Changing a nanobody against a bacterial DNA polymerase beta domain protein

The target is a bacterial DNA polymerase beta domain protein region: MQGDGTSILMKLAEKVRNKYPQARVWLFGSHARGTATKESDLDICVVLPEVHPDDRLAVSDMAWEIGFDCDVHVSTIVVSERNFEEGPVSSSPLVETIRTEGIAA

The starting nanobody, numbered sequentially along its chain: EVQLVESGGGLVQAGESLRLSCAASGSTGSIEPAGWYRQPPGKQREGVAAILELGGILYAESVKGRFAISKANAKNTVYLQMNSLRPEDTAVYYCKVAISGGLYWGQGTQVTVSS

Computed backbone of the complex, before any changes:
């Protein structure tokens, strides 16, 4: 099954929210900008209320599962709501990129 | 530099078995997630089986019950045991592994199943 970036974003968000109902999920990077090539990773940011080590692994596995079905590599980062909204990370190039070009699921 | 060496392909008759191996050399990180993909003649590449980081295993519906994926972490090797092979399993088989944040593909090994 082949999907575009937005379709894959929605599938991953649904899977993530089944385990993490309060998760916020963003597509960013070249797919969000419309400049992706066939070899481009799909870049996804998952924002959780709190982040534990096992949460990163679980989200990574969910992404791999979706990528397996769609023959695309889905790269994920997981950040806490505090880091996304407040602390020094909230002003980082990553979060600014998500704010300016990101697509929310 | 990480290198992937695939082996175990070949020509067999329907109903026979093959075991594919994909050995990673170079970097010594964990080889998870890891998976096998195949490209049948004239068709798009499709996923066959994968092992996820938390131990989950995926199979394409067409191979469930016939194929088994496994790994040997001490050898940095992932395997695909293919039983009850059918002509439609004919394809080039590729391994795909994540090592230390990098994603790597093997060069491919031909599996041909004659009736």
């Amino acid at each position: 099954m082949q999907g575009d970036g937005t379709s894959i974003l929605m599938k991953l968000a649904e899977k993530v929210r089944n385990k993490y109902p309060q998760a916020r999920v963003w597509l960013f990077g070249s797919h969000a900008r419309g400049t992706a090539t066939k070899e481009s990773d799909l870049d996804i940011c998952v924002v959780l209320p709190e982040v534990h080590p096992d949460d990163r692994l679980a989200v990574s596995d969910m992404a791999w599962e979706i990528g397996f079905d769609c023959d695309v590599h889905v790269s994920t980062i997981v950040v806490s709501e505090r880091n996304f909204e407040e602390g020094p990370v909230s002003s980082s190039p990553l979060v600014e990129t998500i704010r300016t070009e990101g697509i929310a699921a | 530099e990480v290198q992937l060496v695939e082996s175990g392909g070949g020509l067999v008759q329907a109903g026979e078995s093959l075991r594919l191996s994909c050995a990673a050399s170079g970097s010594t990180g964990s080889i998870e997630p890891a998976g096998w993909y195949r490209q049948p003649p004239g068709k798009q590449r499709e996923g066959v089986a994968a092992i996820l980081e938390l131990g989950g295993i995926l199979y394409a519906e067409s191979v469930k019950g016939r194929f088994a994926i496994s790994k040997a972490n001490a050898k940095n090797t992932v395997y695909l045991q293919m039983n009850s092979l059918r002509p439609e399993d004919t394809a080039v088989y590729y391994c795909k592994v994540a090592i230390s944040g990098g994603l790597y593909w093997g060069q491919g090994t031909q599996v041909t199943v004659s009736s």

Every structure and effect on binding described here was computed, not measured.

The first variant was P33E. Pro33, in the binder's CDR1, rested against Trp64 on a target helix. With this change, the binder was predicted to be far looser than the starting design. No reliable pose emerged. A charged glutamate may have been a poor neighbor for the tryptophan ring and the target's nearby Asp61.

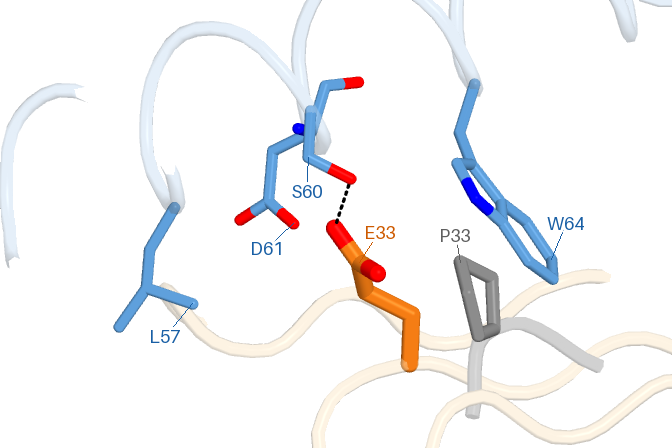
P33E near target Leu57, Ser60, Asp61 and Trp64, with the old side chain in gray, the new one in orange and target residues in blue. Throughout, dashed lines are the polar contacts of just the one model drawn; the text goes by what most predictions agree on, which may be fewer bonds.

P33L replaced the same proline beside target Trp64 with leucine. In silico, this lowered affinity, and the binder's position was again uncertain. Leucine is nonpolar, so charge could not be the whole story at this site.

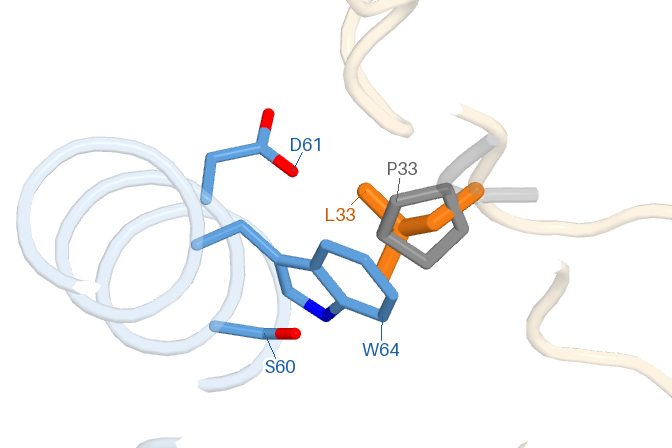
P33L beside target Ser60, Asp61 and Trp64.

P33M came paired with A98W, in CDR3, where the binder's Ala98 only grazed the Trp64 that Pro33 lay against. If both changes were made, the prediction went, binding would probably be compromised. The complex could not be placed with confidence. Two larger side chains may have crowded the tryptophan, though neither was tested alone.

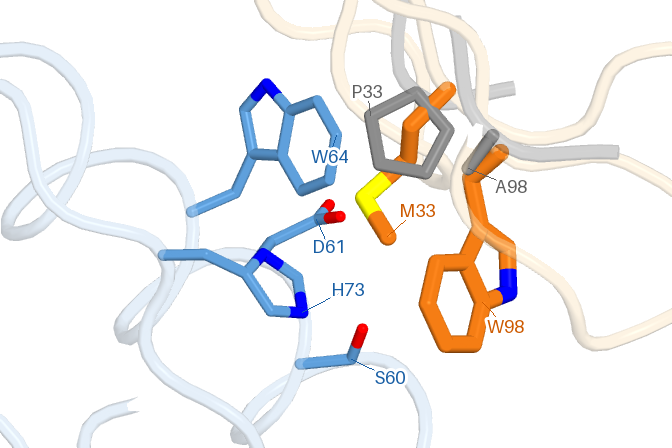
P33M and A98W with target Ser60, Asp61, Trp64 and His73.

L54I and L58V changed two CDR2 leucines. The binder's Leu54 touched target Leu57, Ala58 and Asp61, with a backbone hydrogen bond to Asp61, while its Leu58 lay on target Glu65 and Phe68. The pair seemed to hurt predicted binding badly and left no dependable pose. Both replacements branch close to the backbone, and may not have reproduced leucine's fit along the helix.

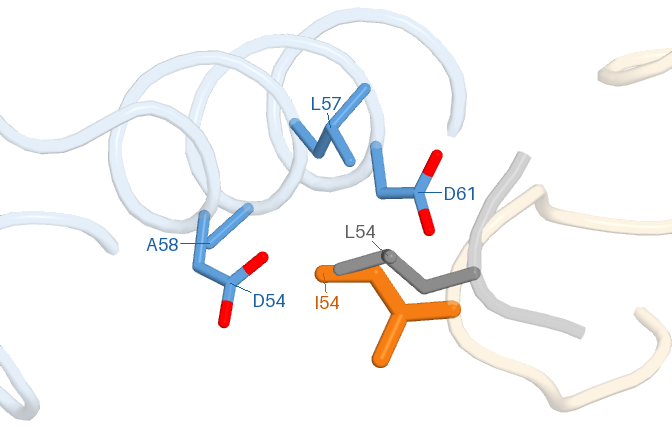
L54I with target Asp54, Leu57, Ala58 and Asp61.

A98E put glutamate in place of the binder alanine that brushed target Trp64. Applied to the starting design, it favored binding in the model. Glu98 formed hydrogen bonds with target Trp64 and His73. The binder's Ala50 also came against Trp64, while its Leu103 lost that contact. Both target rings carry nitrogens that can donate a hydrogen bond, so a carboxylate long enough to reach them plausibly explained the gain. This became the best design so far, and A98E was carried forward.

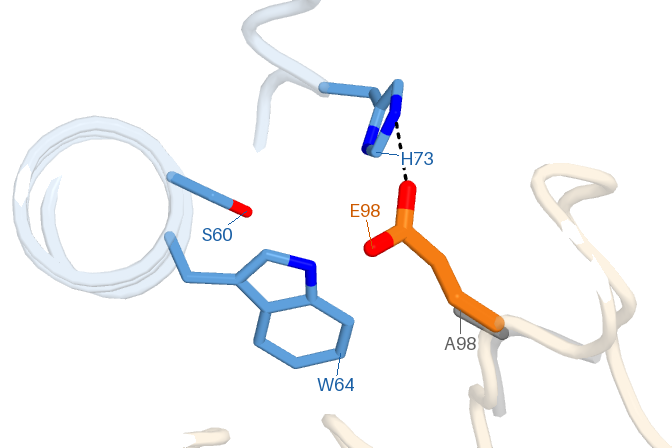
A98E with target Ser60, Trp64 and His73.

The next variant combined P33M, L58R and Y59S. In the binder, Pro33 contacted target Trp64, Leu58 covered Glu65 and Phe68, and Tyr59 just reached Phe68. The modelled binder was looser than the best design so far. Met33 still met Trp64, and Arg58 kept the leucine's contacts while adding salt bridges to target Glu65 and Asp69. Ser59 had no consistent partner. Exposed salt bridges often gain little over contact with water, and these may not have offset costs elsewhere in the trio.

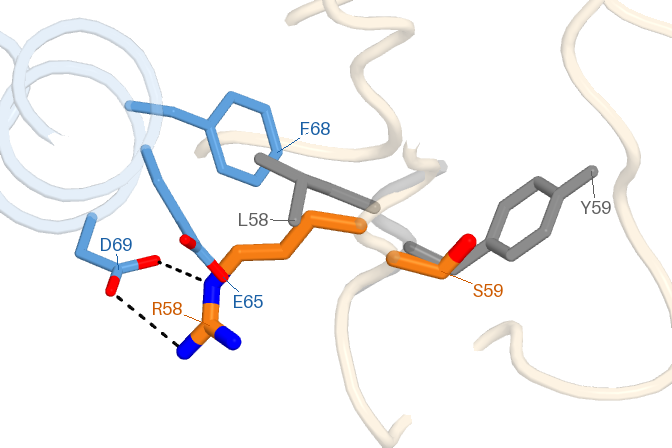
L58R and Y59S with target Glu65, Phe68 and Asp69.

P33I exchanged the binder's proline on target Trp64 for isoleucine. The calculation indicated that this should lower affinity sharply. With no trustworthy pose, there were no contacts to explain why, and the result spoke only for isoleucine among these particular neighbors.

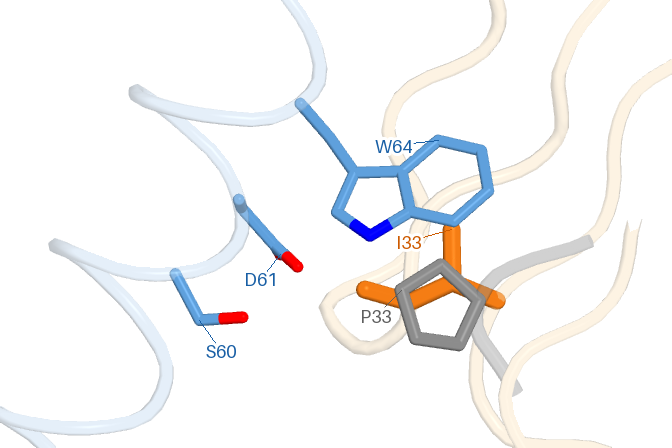
P33I beside target Ser60, Asp61 and Trp64.

G35E added a side chain in CDR1, where the binder's Gly35 had only marginal contact with target Trp64. Were it made, binding would be expected to suffer severely. The model settled on no clear arrangement. The glycine may have left room that the tryptophan needed, and glutamate would have brought both bulk and charge into it.

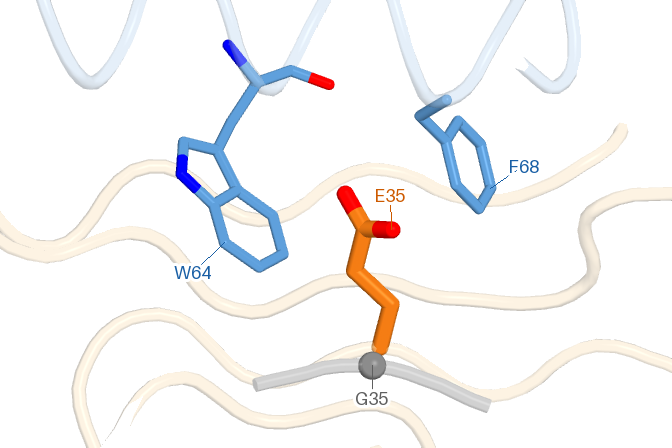
G35E near target Trp64 and Phe68.

L54E altered the binder leucine that lay on target Leu57 and Ala58 and bonded through its backbone to Asp61. It appeared very harmful to predicted binding, and no convincing pose remained. The likely reason was that a negative charge suited neither the small hydrophobic patch nor the target's flanking Asp54 and Asp61.

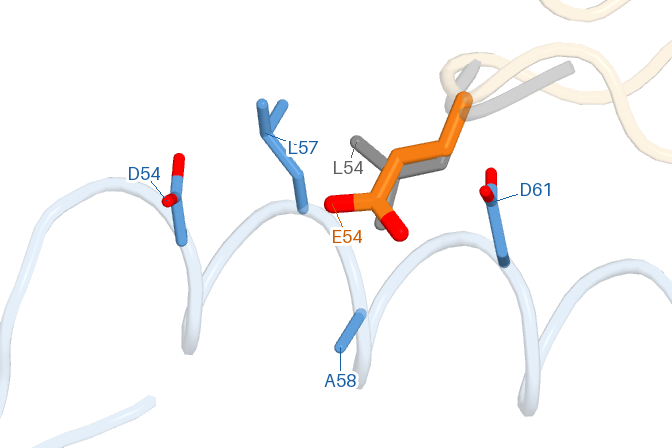
L54E with target Asp54, Leu57, Ala58 and Asp61.

G35Y, L54V and L103I arrived together. The binder's Gly35 skimmed target Trp64, its Leu54 sat at the Leu57 and Ala58 patch, and its Leu103, in CDR3, touched His73. Applied to the best design so far, they strongly disfavored computed binding. The pose was unresolved. Crowding by tyrosine or the shorter reach of valine could have contributed, but the effects could not be separated.

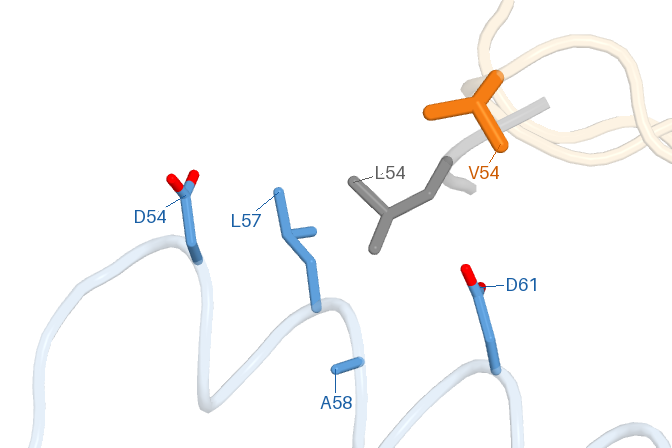
L54V with target Asp54, Leu57, Ala58 and Asp61.

P33T and K96S replaced the binder's Pro33 and, in CDR3, Lys96, both of which leaned on target Trp64. The binder was predicted to be much looser, with no secure placement. Lysine's long carbon chain can pack against an aromatic ring in a way serine cannot, so the pair may have left Trp64 poorly covered.

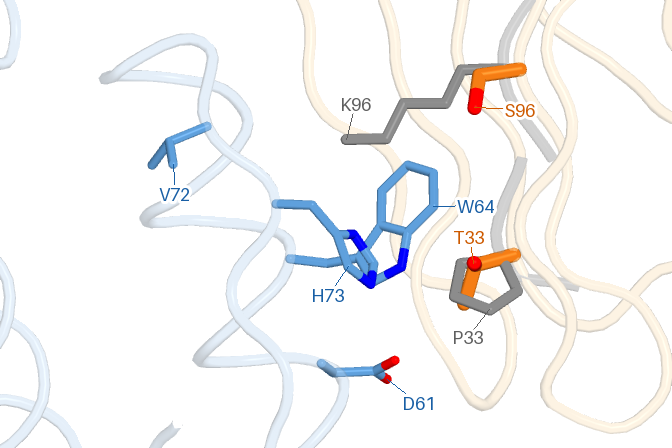
P33T and K96S, laid onto the earlier design's pose, with target Asp61, Trp64, Val72 and His73.

Another variant brought A34V, E53A and L103Y. The binder's Ala34 hardly touched target Trp64, its Glu53 lay on Leu57 with a backbone hydrogen bond to Asp61, and its Leu103 met His73. In silico, the combination raised affinity. Val34 stayed peripheral, and Ala53 kept both of the glutamate's contacts. Tyr103 packed on target Asp41 and His73 and hydrogen-bonded to Asp41. The binder's Lys96 gained packing and a hydrogen bond with His73, while its Ala50 and Leu52 lost contact with Trp64. Removing a negative charge near an acidic helix may have helped, as may the fuller contact around His73. All three changes were kept in the new best design so far.

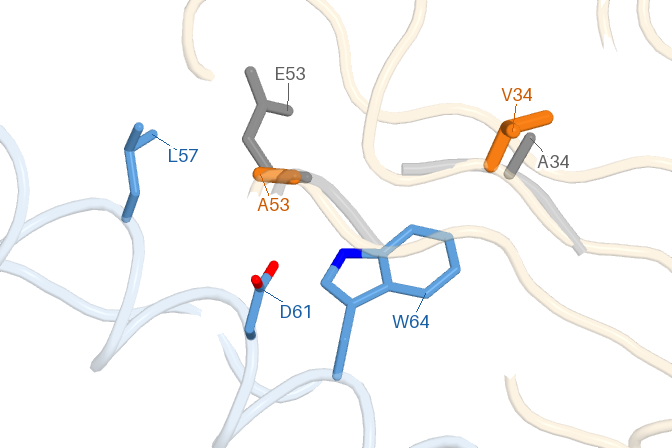
E53A and A34V with target Leu57, Asp61 and Trp64.

L54Y, E98N and Y103N followed. The binder's Leu54 rested on target Leu57 and Ala58, Glu98 now both packed on and hydrogen-bonded to Trp64, and Tyr103 engaged Asp41 and His73. If these changes were made, predicted binding would be weakened. Tyr54 kept the leucine's contacts and added hydrogen bonds to target Asp54, Asn98 bonded to Ser60, and Asn103 to Trp64. Some new packing appeared too, but the binder's framework Arg45 lost its salt bridge to target Asp71, and Lys96 left His73. The new bonds apparently did not make up for the disturbance along that target loop.

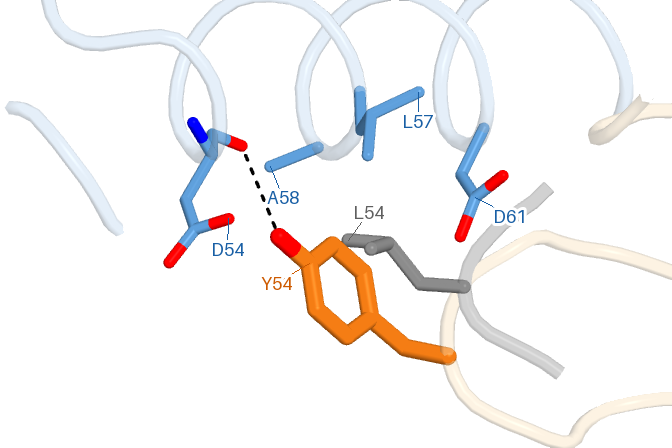
L54Y with target Asp54, Leu57, Ala58 and Asp61.

L54H and L58I revisited the binder's CDR2 leucines, the first on target Leu57 and Ala58, the second on Glu65 and Phe68. They seemed to hurt modelled binding greatly. His54 added a hydrogen bond to target Asp61 but lost Ala58. Ile58 held only Phe68, although the binder's Leu52 picked up Glu65. Thinner packing at both sites probably outweighed the extra bond.

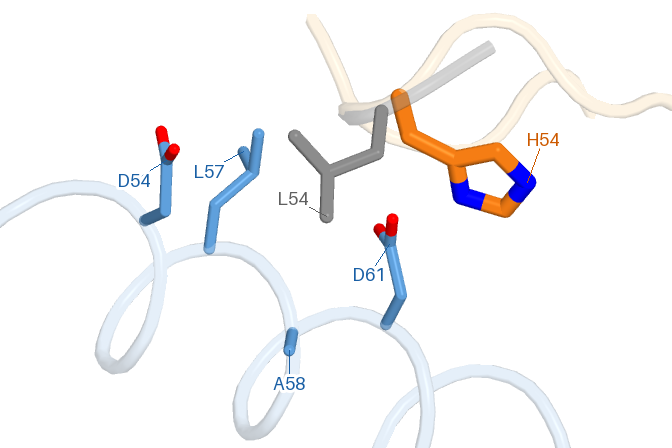
L54H with target Asp54, Leu57, Ala58 and Asp61.

E98T and Y103F shortened the binder's glutamate at target Trp64 and removed the hydroxyl from its tyrosine at Asp41 and His73. Together they heavily disfavored binding in the prediction. Thr98 still hydrogen-bonded to Trp64 but no longer packed on it, and Phe103 retained only His73. The binder's Lys96 lost its hold on His73, while Ala50 and Leu52 regained Trp64. A looser CDR3 grip on the two rings was a plausible cause.

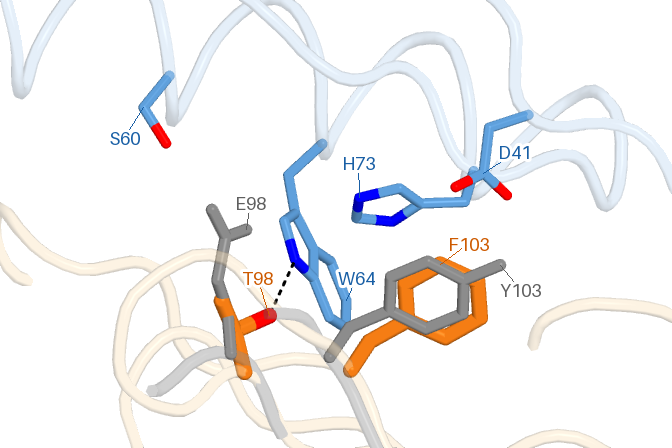
Y103F and E98T with target Asp41, Ser60, Trp64 and His73.

Y103V changed only the binder tyrosine that contacted target Asp41 and His73. The binder was predicted to be about on par with the best design so far, which stayed as it was. Val103 kept His73 and gave up Asp41, while the binder's Leu52 gained contact with target Trp64 and Glu65. The bond to Asp41 therefore looked dispensable, and its loss alone was unlikely to explain the previous variant's drop.

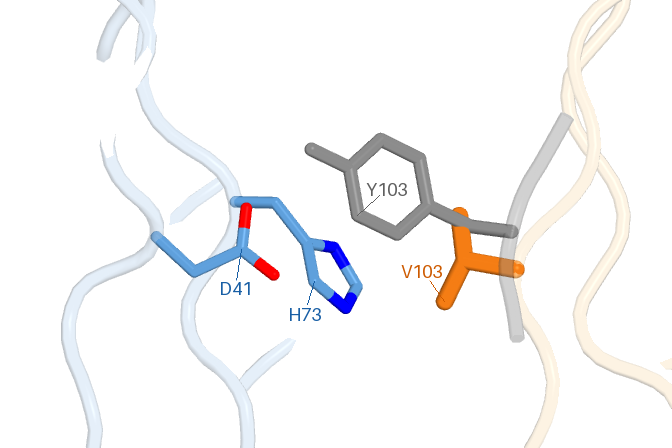
Y103V with target Asp41 and His73.

P33G, L58F and Y103W spanned all three binder loops, replacing the proline on target Trp64, the leucine on Glu65 and Phe68, and the tyrosine at Asp41 and His73. By the model's estimate, they should reduce affinity steeply. No credible pose was found. Glycine may have removed support for Trp64, or the larger rings may have fitted poorly.

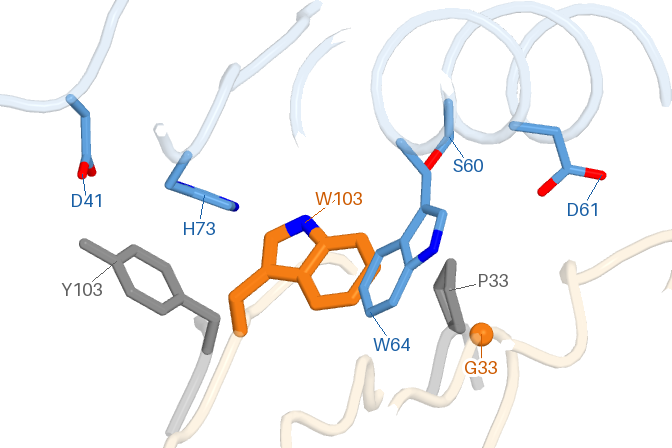
Y103W and P33G with target Asp41, Ser60, Asp61, Trp64 and His73.

P33I returned, this time with A50S. The binder's Pro33 lay on target Trp64, and its Ala50, in CDR2, on Phe68. If both changes were made, binding would be expected to improve greatly. Ile33 packed on target Ser60 and Trp64, while Ser50 hydrogen-bonded to Trp64 and touched both Trp64 and Phe68. The binder's Glu32 gained a salt bridge to target Arg56 and contact with Leu57, and its framework Tyr37 reached Trp64. Glu98 lost its hydrogen bond to that ring.

Serine may have taken over as the tryptophan's polar partner, allowing a fit that accommodated isoleucine. P33I alone had fared very poorly, but that was before A34V, E53A and L103Y, so A50S could not be given sole credit. Both changes joined the best design so far.

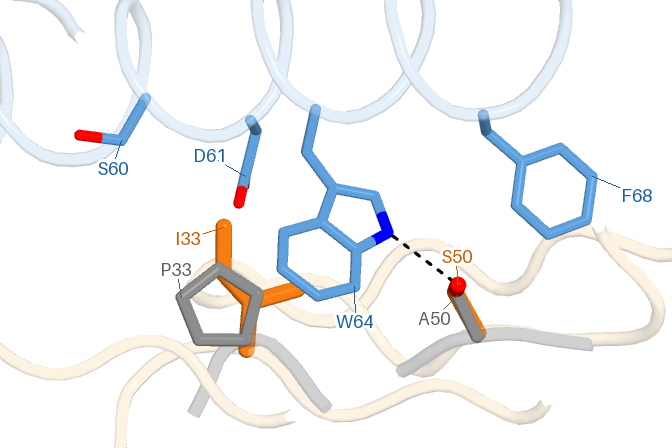
P33I and A50S with target Ser60, Asp61, Trp64 and Phe68.

K96V and V97A changed neighboring CDR3 residues. The binder's Lys96 packed on target Trp64 and His73 and hydrogen-bonded to His73, whereas its Val97 scarcely met Trp64. The pair seemed to do major harm to predicted binding, and the pose became uncertain. Valine lacks lysine's reach and amino group, which may have mattered, although shrinking Val97 could also have unsettled the loop.

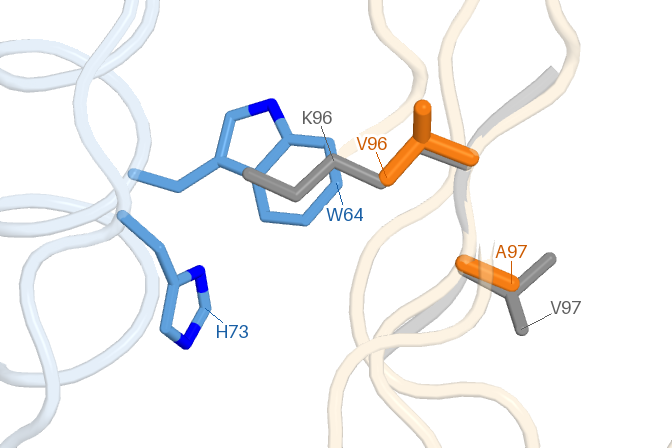
K96V and V97A, laid onto the earlier design's pose, with target Trp64 and His73.

The best design overall carried P33I, A34V, A50S, E53A, A98E and L103Y. It had a confidently modelled interface and was predicted to bind far better than the start.

Its sequence: EVQLVESGGGLVQAGESLRLSCAASGSTGSIEIVGWYRQPPGKQREGVASILALGGILYAESVKGRFAISKANAKNTVYLQMNSLRPEDTAVYYCKVEISGGYYWGQGTQVTVSS

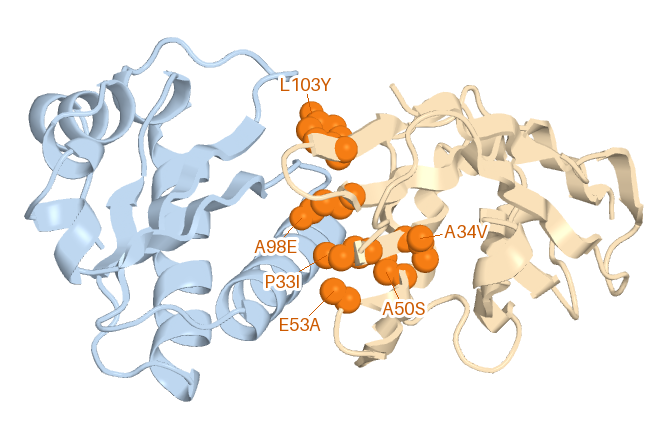
The whole final complex, with the target in pale blue, the binder in pale orange and side chains that differ from the start as orange spheres.

For this target, the predictions favored a binder built around target Trp64, with packing from Ile33, Tyr37, Leu52, Lys96 and Glu98 and a small hydrogen-bonding partner in Ser50. Along the same helix, they favored binder Leu54 on target Leu57 and Ala58, and binder Leu58 on target Glu65 and Phe68. The backbone at binder positions 53 and 54 bonded to target Asp61, and alanine sufficed at 53. At the edges, binder Glu32 and Arg45 paired with target Arg56 and Asp71. Target His73 suited the long, hydrogen-bonding Lys96 alongside tyrosine or valine at binder position 103.

The predictions argued against glutamate at binder positions 33, 35 and 54, and against bulk in place of Gly35. Every variant that replaced Leu54, Leu58 or Lys96 also fell behind, though most carried other changes. Position 33 depended on its surroundings, with isoleucine favored only in the later design that included Ser50. Extra hydrogen bonds or salt bridges were not enough by themselves, and the predictions favored them where the surrounding packing was largely preserved.